The binder covered a stretch of β-sheet and its adjoining loops on the superoxide dismutase copper/zinc binding domain-containing protein from Paracoccus. This surface mixed charged and polar side chains with an exposed methionine and a few small residues. All structures and changes in binding described here were computed, and none was confirmed by measurement.

Target sequence: MMTRVKTATLLAILAAGPVMAAETTSLSADLADGQDNARGTVEATETPSGMMHVKIQLMDVPQGIYGAHLHETGLCEGPDFKSAGGHLAQDGEDHGVLSENGPHIGDMPNVHVPENGAIIVEYFIPELGADLISDDDGTAFMLHAQADDLTSQPSGDAGDRMLCGVLAEAS

Starting nanobody (VHH) sequence: QVQLVESGGGLVQAGGSLRLSCAASGFTSSIPIMAWYRQAPGKEREWVAAIFVRVGRTKYADSVKGRFTISRDNAKNTVYLQMNSLKPEDTAVYYCYVLDNGPYWGQGTQVTVSA

The two are predicted to dock like this:
């Protein structure tokens, strides 16, 4: 009688921990003018692709072309909004897409408001994350009274700060 | 299809109160902003009050601060304007407004404040 020794194969079970759905961070800003009138909203949402989805909705804004920027300080003290500080930028960045060392990470395309005073603008910002927006000083969205020329330092000669809102988590 | 239905307008004596309502239906997303505008005879439409729905923050035009209160019933998607200490200069058509992927306007409700 031949005794067969069965070789037990030890199967290494890789314990997969529970898969937690990545929480999508969404930040919003209530936009107001220097007299504290409501003028719109900005929503900034992290995406699985690693880009920031930015959606700007304006209401009751005069027809025109306006520079749009993120500012480095999350304060919107009217009427001049100087409390928001300068543009949100990383080291070595100059203002504007037409500058050799530009743009600032906070620089955005000009917003073209039609005669009816309302517009929706959406775009994606690479390398912008909620951690940069929600740092110790926070971040403000700013709409300027004039168009950004895309190259003049430090702010594209975009004129006065017209609308401001602090980007913060809504929940 | 989005619909905004105002109610609660009417005739009231100076010093009186009215409460306007606006029921919003047909929205497929969370509404970011709900507001009230008004237009007096011979004048341009003007903003009165807004609520930024996601954070619950309210803002008011200077002419109505302390007298008017905007509020919202989240369960019903209904915005209210409580109007106290009414003055003849508050006489206007009041419009409900929603900003949600573009502007939406109600048909308006008349408010008349007699001296």
């Amino acid at each position: 009688m031949m005794t067969r020794v069965k070789t037990a194969t030890l199967l290494a079970i890789l314990a997969a921990g529970p898969v937690m759905a990545a929480e999508t961070t969404s930040l919003s800003a209530d936009l107001a003018d220097g007299q504290d009138n409501a003028r719109g909203t900005v929503e900034a949402t992290e995406t699985p692709s690693g880009m920031m989805h930015v959606k700007i909705q304006l209401m009751d804004v005069p027809q025109g072309i306006y520079g749009a920027h993120l500012h480095e300080t999350g304060l919107c003290e009217g009427p001049d909004f100087k409390s928001a500080g300068g543009h949100l930028a990383q080291d070595g960045e100059d203002h504007g897409v037409l500058s050799e060392n530009g743009p600032h990470i906070g620089d955005m395309p000009n917003v073209h408001v039609p005669e009816n005073g309302a517009i929706i603008v959406e775009y994606f910002i690479p390398e912008l994350g909620a951690d940069l927006i929600s740092d110790d000083d926070g971040t403000a969205f700013m709409l300027h009274a004039q168009a950004d020329d895309l190259t003049s330092q430090p702010s594209g000669d975009a004129g006065d700060r017209m609308l401001c809102g602090v980007l913060a988590e809504a929940s | 299809q989005v619909q905004l239905v105002e109610s609660g307008g009417g005739l009231v004596q100076a010093g009186g109160s009215l409460r306007l309502s606006c029921a919003a239906s047909g929205f497929t997303s969370s509404i970011p902003i709900m507001a009230w505008y008004r237009q007096a005879p011979g004048k341009e439409r003007e903003w009165v009050a807004a609520i930024f729905v996601r954070v619950g923050r309210t803002k008011y035009a200077d002419s109505v601060k302390g007298r008017f209160t905007i509020s919202r019933d989240n369960a019903k998607n209904t915005v209210y304007l409580q109007m106290n200490s009414l003055k003849p200069e508050d006489t206007a058509v009041y419009y409900c407004y929603v900003l949600d992927n573009g502007p939406y306007w109600g048909q308006g409700t008349q408010v008349t404040v007699s001296a």

Numbering runs sequentially along each chain, without an antibody scheme. In the starting model, the nanobody's CDR2 lay over the target's Asp30, Asp36, Ala38 and Glu43, while CDR3 reached its Lys55, Gln57, Met59 and Ala118. Each mutant was built on the current lead, the best design up to that point. Substituted residues always belong to the binder, and the partners they touch to the target.

## Mutant 1: D100N/P103E

In CDR3, Asp100 grazed the target's Gln57 and Pro103 rested against Ala118. In our computational screen, D100N/P103E was predicted to strengthen binding, and it became the current lead. Both new residues kept those contacts. Elsewhere, binder Arg57 packed against target Asp30, and binder Tyr37 left Met59. These shifts did not clearly explain the gain, and neither substitution could be credited alone.

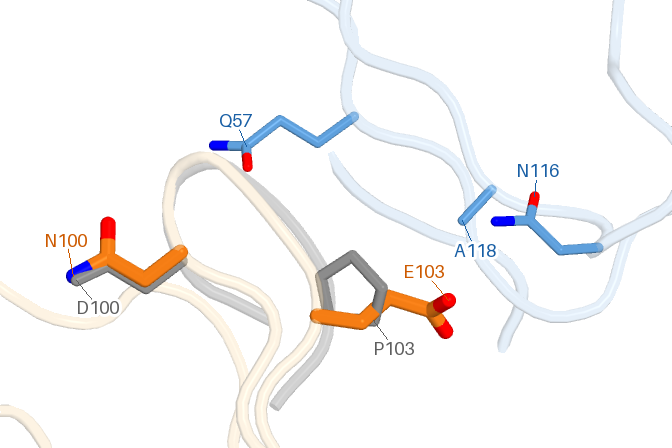
D100N/P103E near target Gln57, Asn116 and Ala118, with old side chains gray, new ones orange and target residues blue. Each close-up shows one of several predicted models, with close polar atoms joined by dashes; the text follows the consensus of the predictions, so the two can differ.

## Mutant 2: P32N/E103N

Pro32 in CDR1 lightly touched Thr41 and Gln57, while Glu103 lay against Ala118. In the model, P32N/E103N appeared strongly detrimental to binding. Asn32 hydrogen-bonded to Thr41 and Glu43, but Asn103 only brushed Ala118. Lost packing or lost proline rigidity may have outweighed the new bonds.

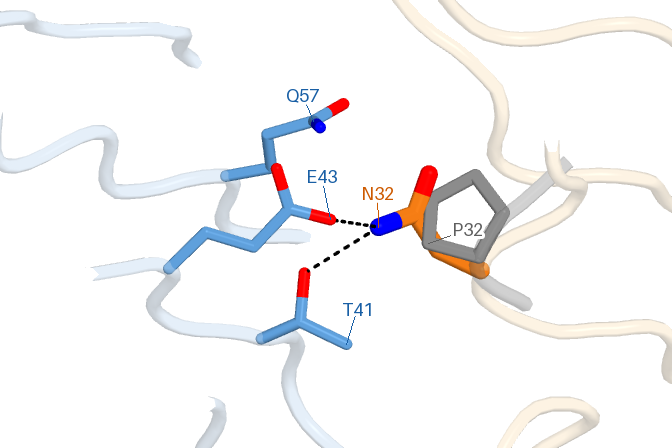
P32N beside target Thr41, Glu43 and Gln57.

## Mutant 3: G102D

Gly102 in CDR3 had only glancing contact with Gln57 and Ile120. G102D gave a predicted better binder and became the current lead. Asp102 itself merely brushed Ile120, but binder Leu99 gained packing on Leu58, while binder Ile33 and Arg57 lost some. Replacing a flexible glycine may have helped settle the loop.

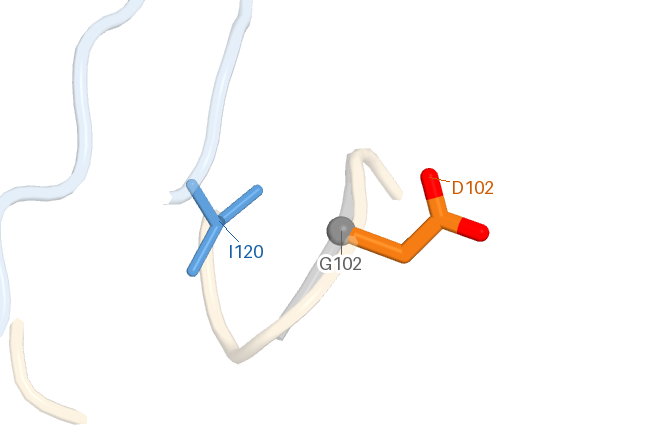
G102D beside target Ile120.

## Mutant 4: V55S

Val55 in CDR2 sat loosely near Ser28, Asp30, Ala170 and Ser171. V55S was predicted to strengthen binding and was carried forward. Ser55 hydrogen-bonded to Asp30, so a small hydroxyl probably suited this polar spot better than a poorly packed hydrophobic group.

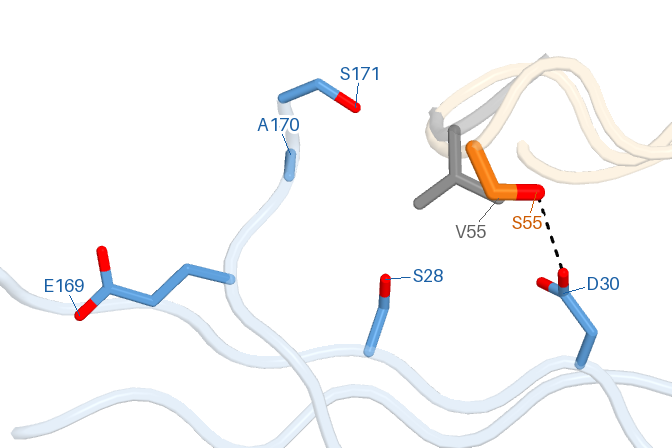
V55S among target Ser28, Asp30, Glu169, Ala170 and Ser171.

## Mutant 5: F52P/N100S

Phe52 in CDR2 lay across Asp30, Ala38 and Thr41, while Asn100 grazed Gln57. F52P/N100S appeared highly detrimental in the prediction, and no reliable binding mode emerged. Losing the broad ring was a plausible cause, though the pair could not be separated.

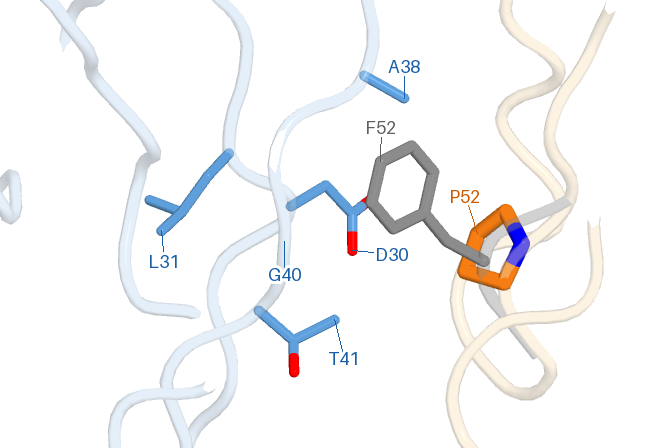
F52P overlaid on the lead's pose, with target Asp30, Leu31, Ala38, Gly40 and Thr41.

## Mutant 6: R57T

The binder's Arg57, in CDR2, formed a salt bridge with Asp30. R57T was computed to be on par with the current lead, which was retained. Thr57 hydrogen-bonded to the same aspartate, suggesting that a neutral donor could stand in for the charge.

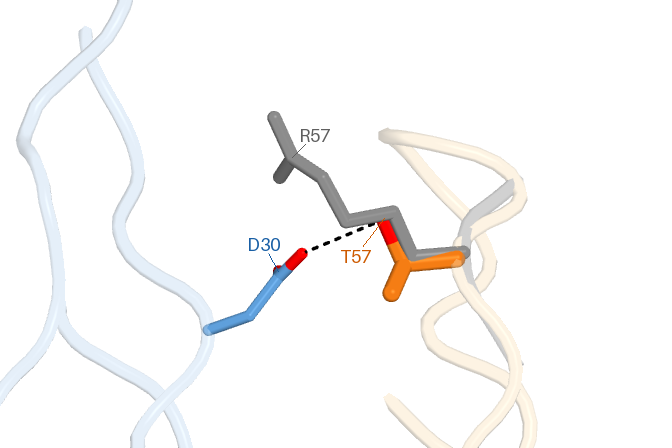
R57T beside target Asp30.

## Mutant 7: R54K

Arg54 in CDR2 formed a salt bridge with Glu43, hydrogen-bonded to Ser26 and lay against Ser28 and Ala170. The screen predicted essentially unchanged binding for R54K, and it was not kept. Lys54 preserved the Glu43 and Ala170 interactions, so the serine contacts probably contributed little.

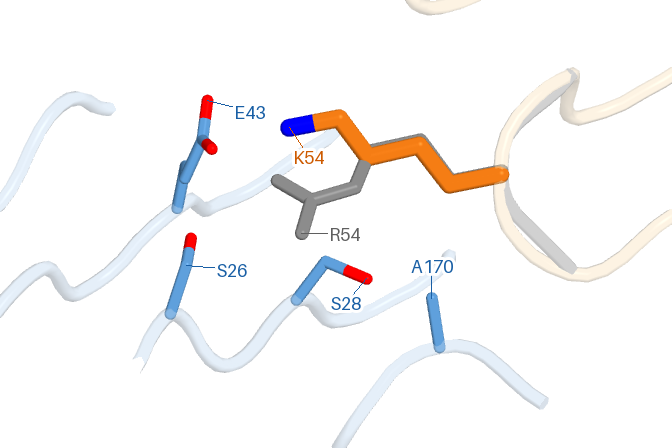
R54K with target Ser26, Ser28, Glu43 and Ala170.

## Mutant 8: F52L

This substitution changed only Phe52, the ring covering Asp30, Ala38 and Thr41. By computation, F52L appeared severely detrimental to binding. The nanobody could not be placed with confidence, suggesting that hydrophobicity alone could not replace a flat aromatic face.

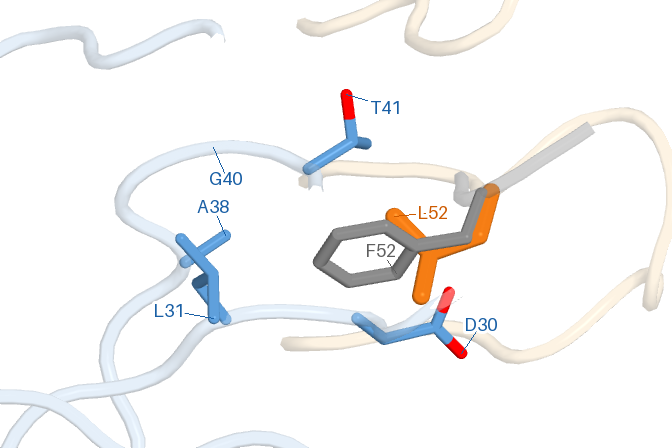
F52L overlaid on the lead's pose, with target Asp30, Leu31, Ala38, Gly40 and Thr41.

## Mutant 9: Y97D

Tyr97, at the base of CDR3, leaned on Met59. Y97D gave a far poorer predicted binder than the current lead, with no dependable pose. Methionine packs well against aromatic rings, and a short carboxylate was presumably a poor substitute.

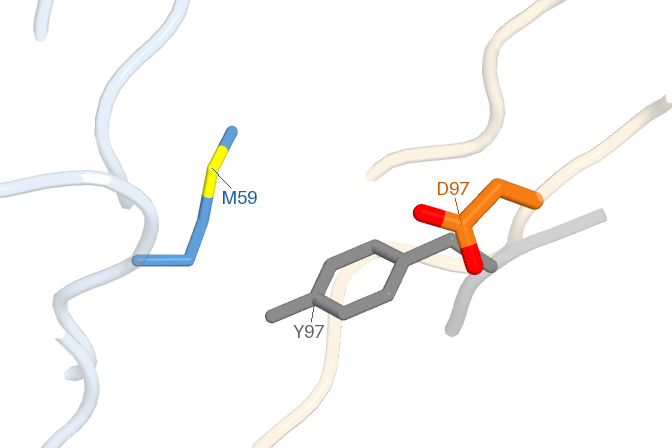
Y97D beside target Met59.

## Mutant 10: G56N

Gly56 in CDR2 made no consistent contact with the target. G56N was predicted to leave binding about the same, and the lead stood. Asn56 also stayed clear of the surface, probably explaining the tolerance, although binder Arg54 lost its contacts with Ser26 and Ser28.

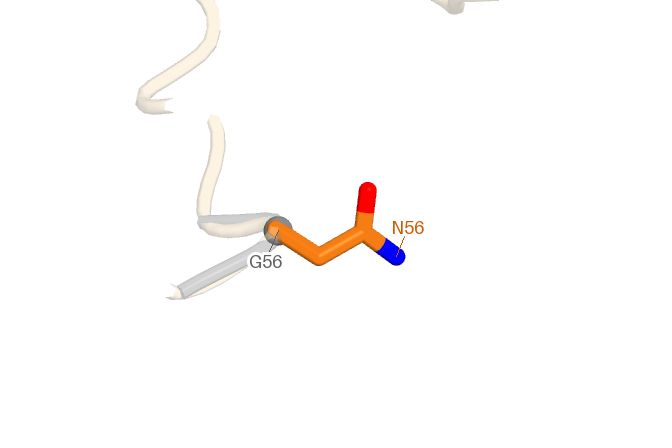
G56N, with no target residue near enough to draw.

## Mutant 11: L99T

Leu99 in CDR3 nestled against Gln57, Leu58 and Met59. L99T appeared very damaging to modelled binding, and left the pose uncertain. The shorter, more polar threonine probably could not fill the space along this strand.

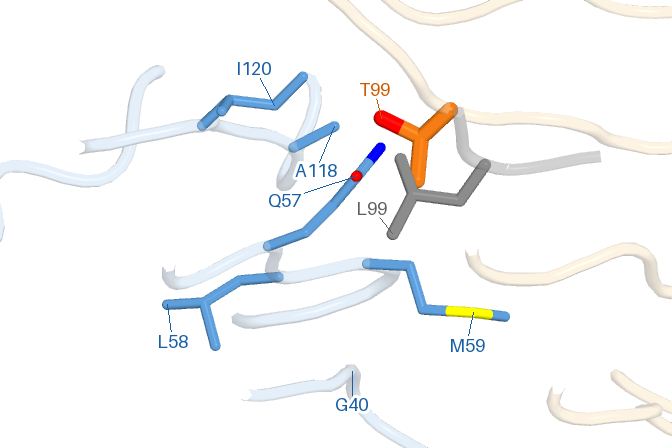
L99T with target Gly40, Gln57, Leu58, Met59, Ala118 and Ile120.

## Mutant 12: F52R

Here arginine replaced Phe52 over Asp30, Ala38 and Thr41. F52R was expected to bind far more poorly than the current lead. No convincing complex formed, so a possible charge pairing with Asp30 apparently could not make up for the ring.

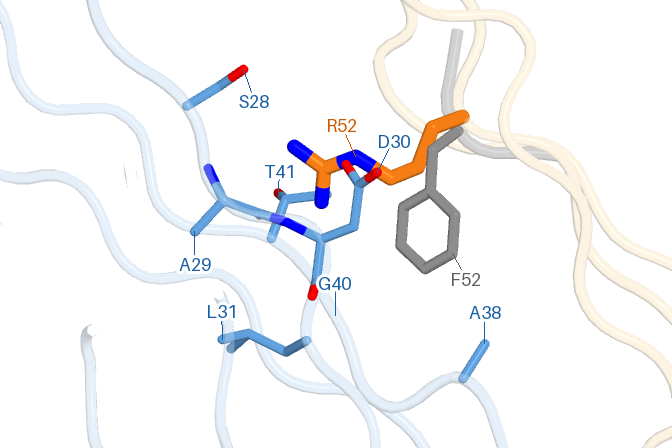
F52R overlaid on the lead's pose, with target residues including Asp30, Ala38 and Thr41.

## Mutant 13: Y97W/N100G

Tyr97 rested on Met59, and Asn100 only skimmed Gln57. In the screen, Y97W/N100G was predicted to weaken binding greatly. Trp97 still met Met59, and the Gly100 backbone hydrogen-bonded to Gln57. Other contacts shifted, and notably binder Leu99 lost its packing on Leu58 and Met59. Either the bulkier ring or the more flexible backbone could have dislodged it.

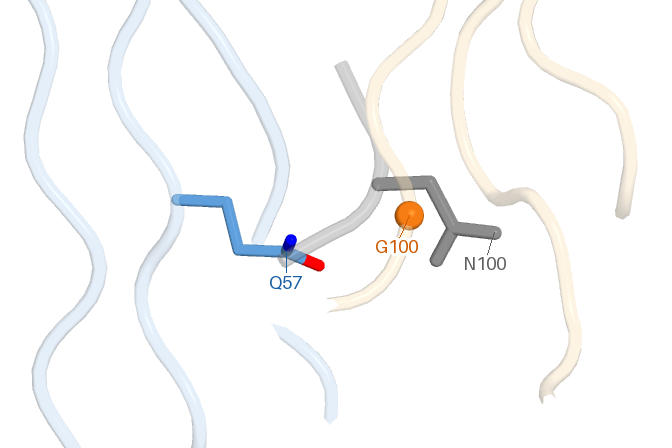
N100G beside target Gln57.

## Mutant 14: F52H

Histidine took the place of Phe52 against Asp30, Ala38 and Thr41. F52H appeared strongly detrimental to predicted binding, with no trustworthy pose. Although aromatic, imidazole was probably too small and polar for this patch.

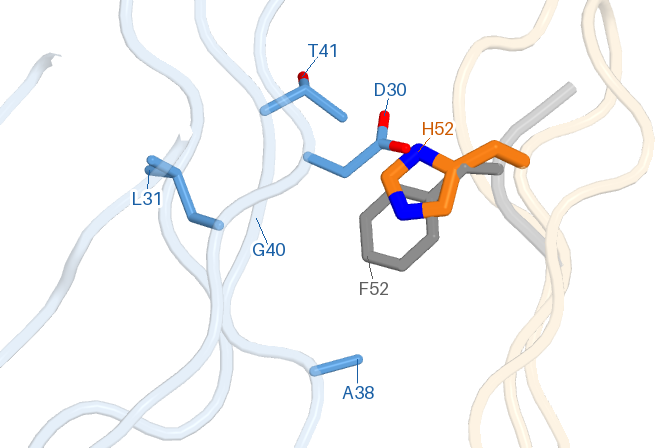
F52H overlaid on the lead's pose, with target Asp30, Leu31, Ala38, Gly40 and Thr41.

## Mutant 15: N101I

Asn101 in CDR3 hydrogen-bonded to Lys55 and also made a backbone hydrogen bond with Gln57. N101I produced a much poorer binder in the model. Ile101 lost these bonds and only grazed Ile120, suggesting that the polar links had anchored the loop.

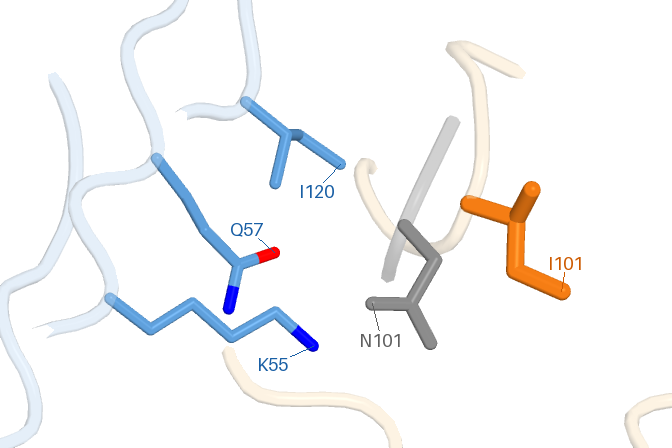
N101I with target Lys55, Gln57 and Ile120.

## Mutant 16: S55Y/R57K

The binder's Ser55 and Arg57 both engaged Asp30, by a hydrogen bond and a salt bridge respectively. S55Y/R57K was predicted to weaken binding. Tyr55 instead hydrogen-bonded to the backbone of Ala168 and Glu169 and packed against Glu169 and Ala170, while Lys57 hardly reached Asp30. The new contacts apparently did not repay the lost hold on that aspartate.

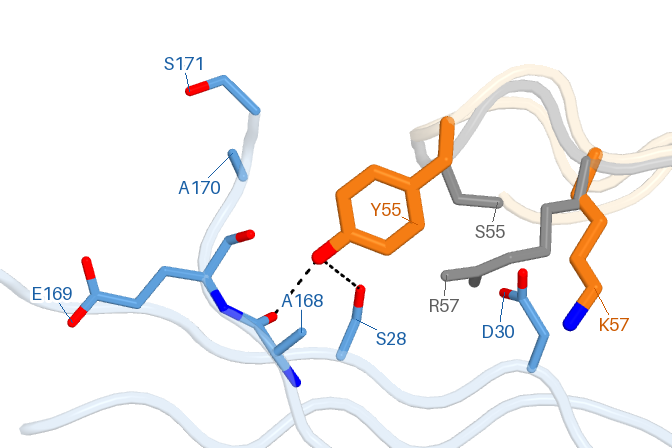
S55Y/R57K with target Ser28, Asp30 and Ala168 through Ser171.

## Mutant 17: P32N

In the current lead, Pro32 sat against Thr41. On its own, P32N appeared detrimental to computed binding. Asn32 this time hydrogen-bonded to target Gln57, while binder Asn101 lost its backbone bond to that residue and binder Leu99 came off Leu58. Proline may have helped by holding CDR1 in a shape that left CDR3 undisturbed.

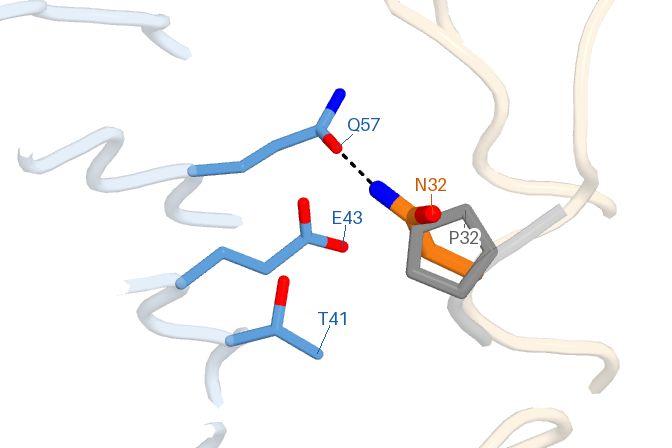
P32N with target Thr41, Glu43 and Gln57.

## Mutant 18: F52Y/R54S

Phe52 covered Asp30, Ala38 and Thr41, while Arg54 paired with Glu43 and touched Ser26, Ser28 and Ala170. F52Y/R54S was predicted to be on par with the current lead and was not adopted. Tyr52 kept the ring's packing and added a hydrogen bond to the Leu31 backbone. Ser54 bonded to Ser28, without a salt bridge. Both substitutions may have been neutral, or one may have offset the other.

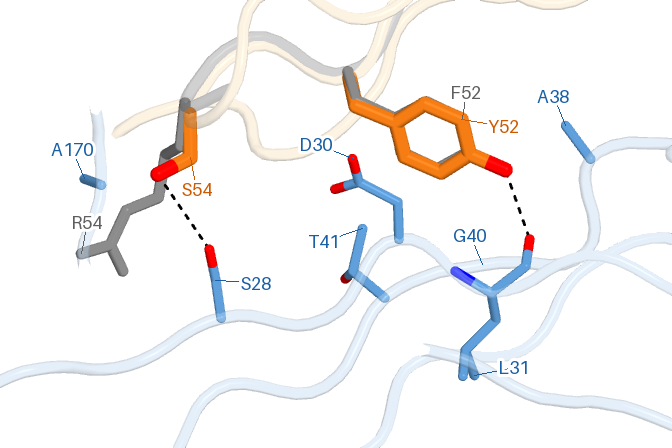
F52Y/R54S with target Ser28, Asp30, Leu31, Ala38, Gly40, Thr41 and Ala170.

## The final design

The best design was mutant 4, carrying V55S/D100N/G102D/P103E. It was predicted to bind far better than the starting nanobody, with a confidently modelled interface.

Final sequence: QVQLVESGGGLVQAGGSLRLSCAASGFTSSIPIMAWYRQAPGKEREWVAAIFVRSGRTKYADSVKGRFTISRDNAKNTVYLQMNSLKPEDTAVYYCYVLNNDEYWGQGTQVTVSA

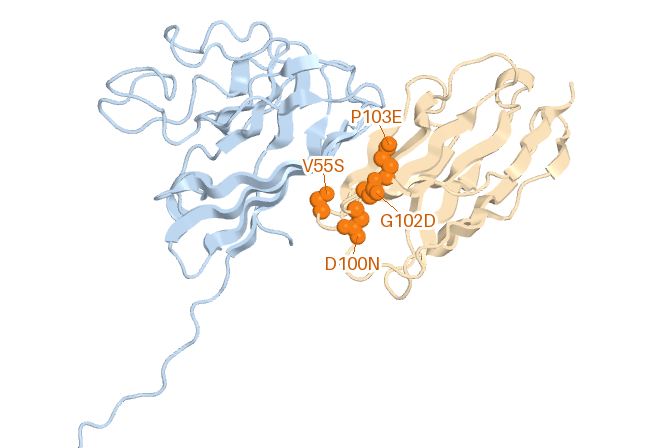
The final complex, with the target pale blue, the binder pale orange and the substituted side chains as orange spheres.

## What this target wants

The predictions favored a six-membered aromatic ring at binder position 52, lying over the target's Asp30, Ala38 and Thr41. Phenylalanine served, as did tyrosine alongside R54S. They also favored Tyr97 and Leu99 packed around target Met59, Asn101 bonded to target Lys55 and Gln57, and proline at position 32. Binder Ile33, Tyr37, Trp47 and Lys59 completed the modelled interface but were never varied.

Target Asp30 seemed best met by hydrogen-bond donors, with serine at binder position 55 and arginine or threonine at 57. In CDR3, Asp102 and the Asn100/Glu103 pair were preferred, though their own contacts explained little. Positions 54 and 56 tolerated the changes tried.

The predictions argued against leucine, histidine or arginine at 52, short polar residues at 97 or 99, and a hydrophobic residue at 101. New hydrogen bonds were no guarantee of better predicted binding when they came at the cost of established packing or the hold on Asp30.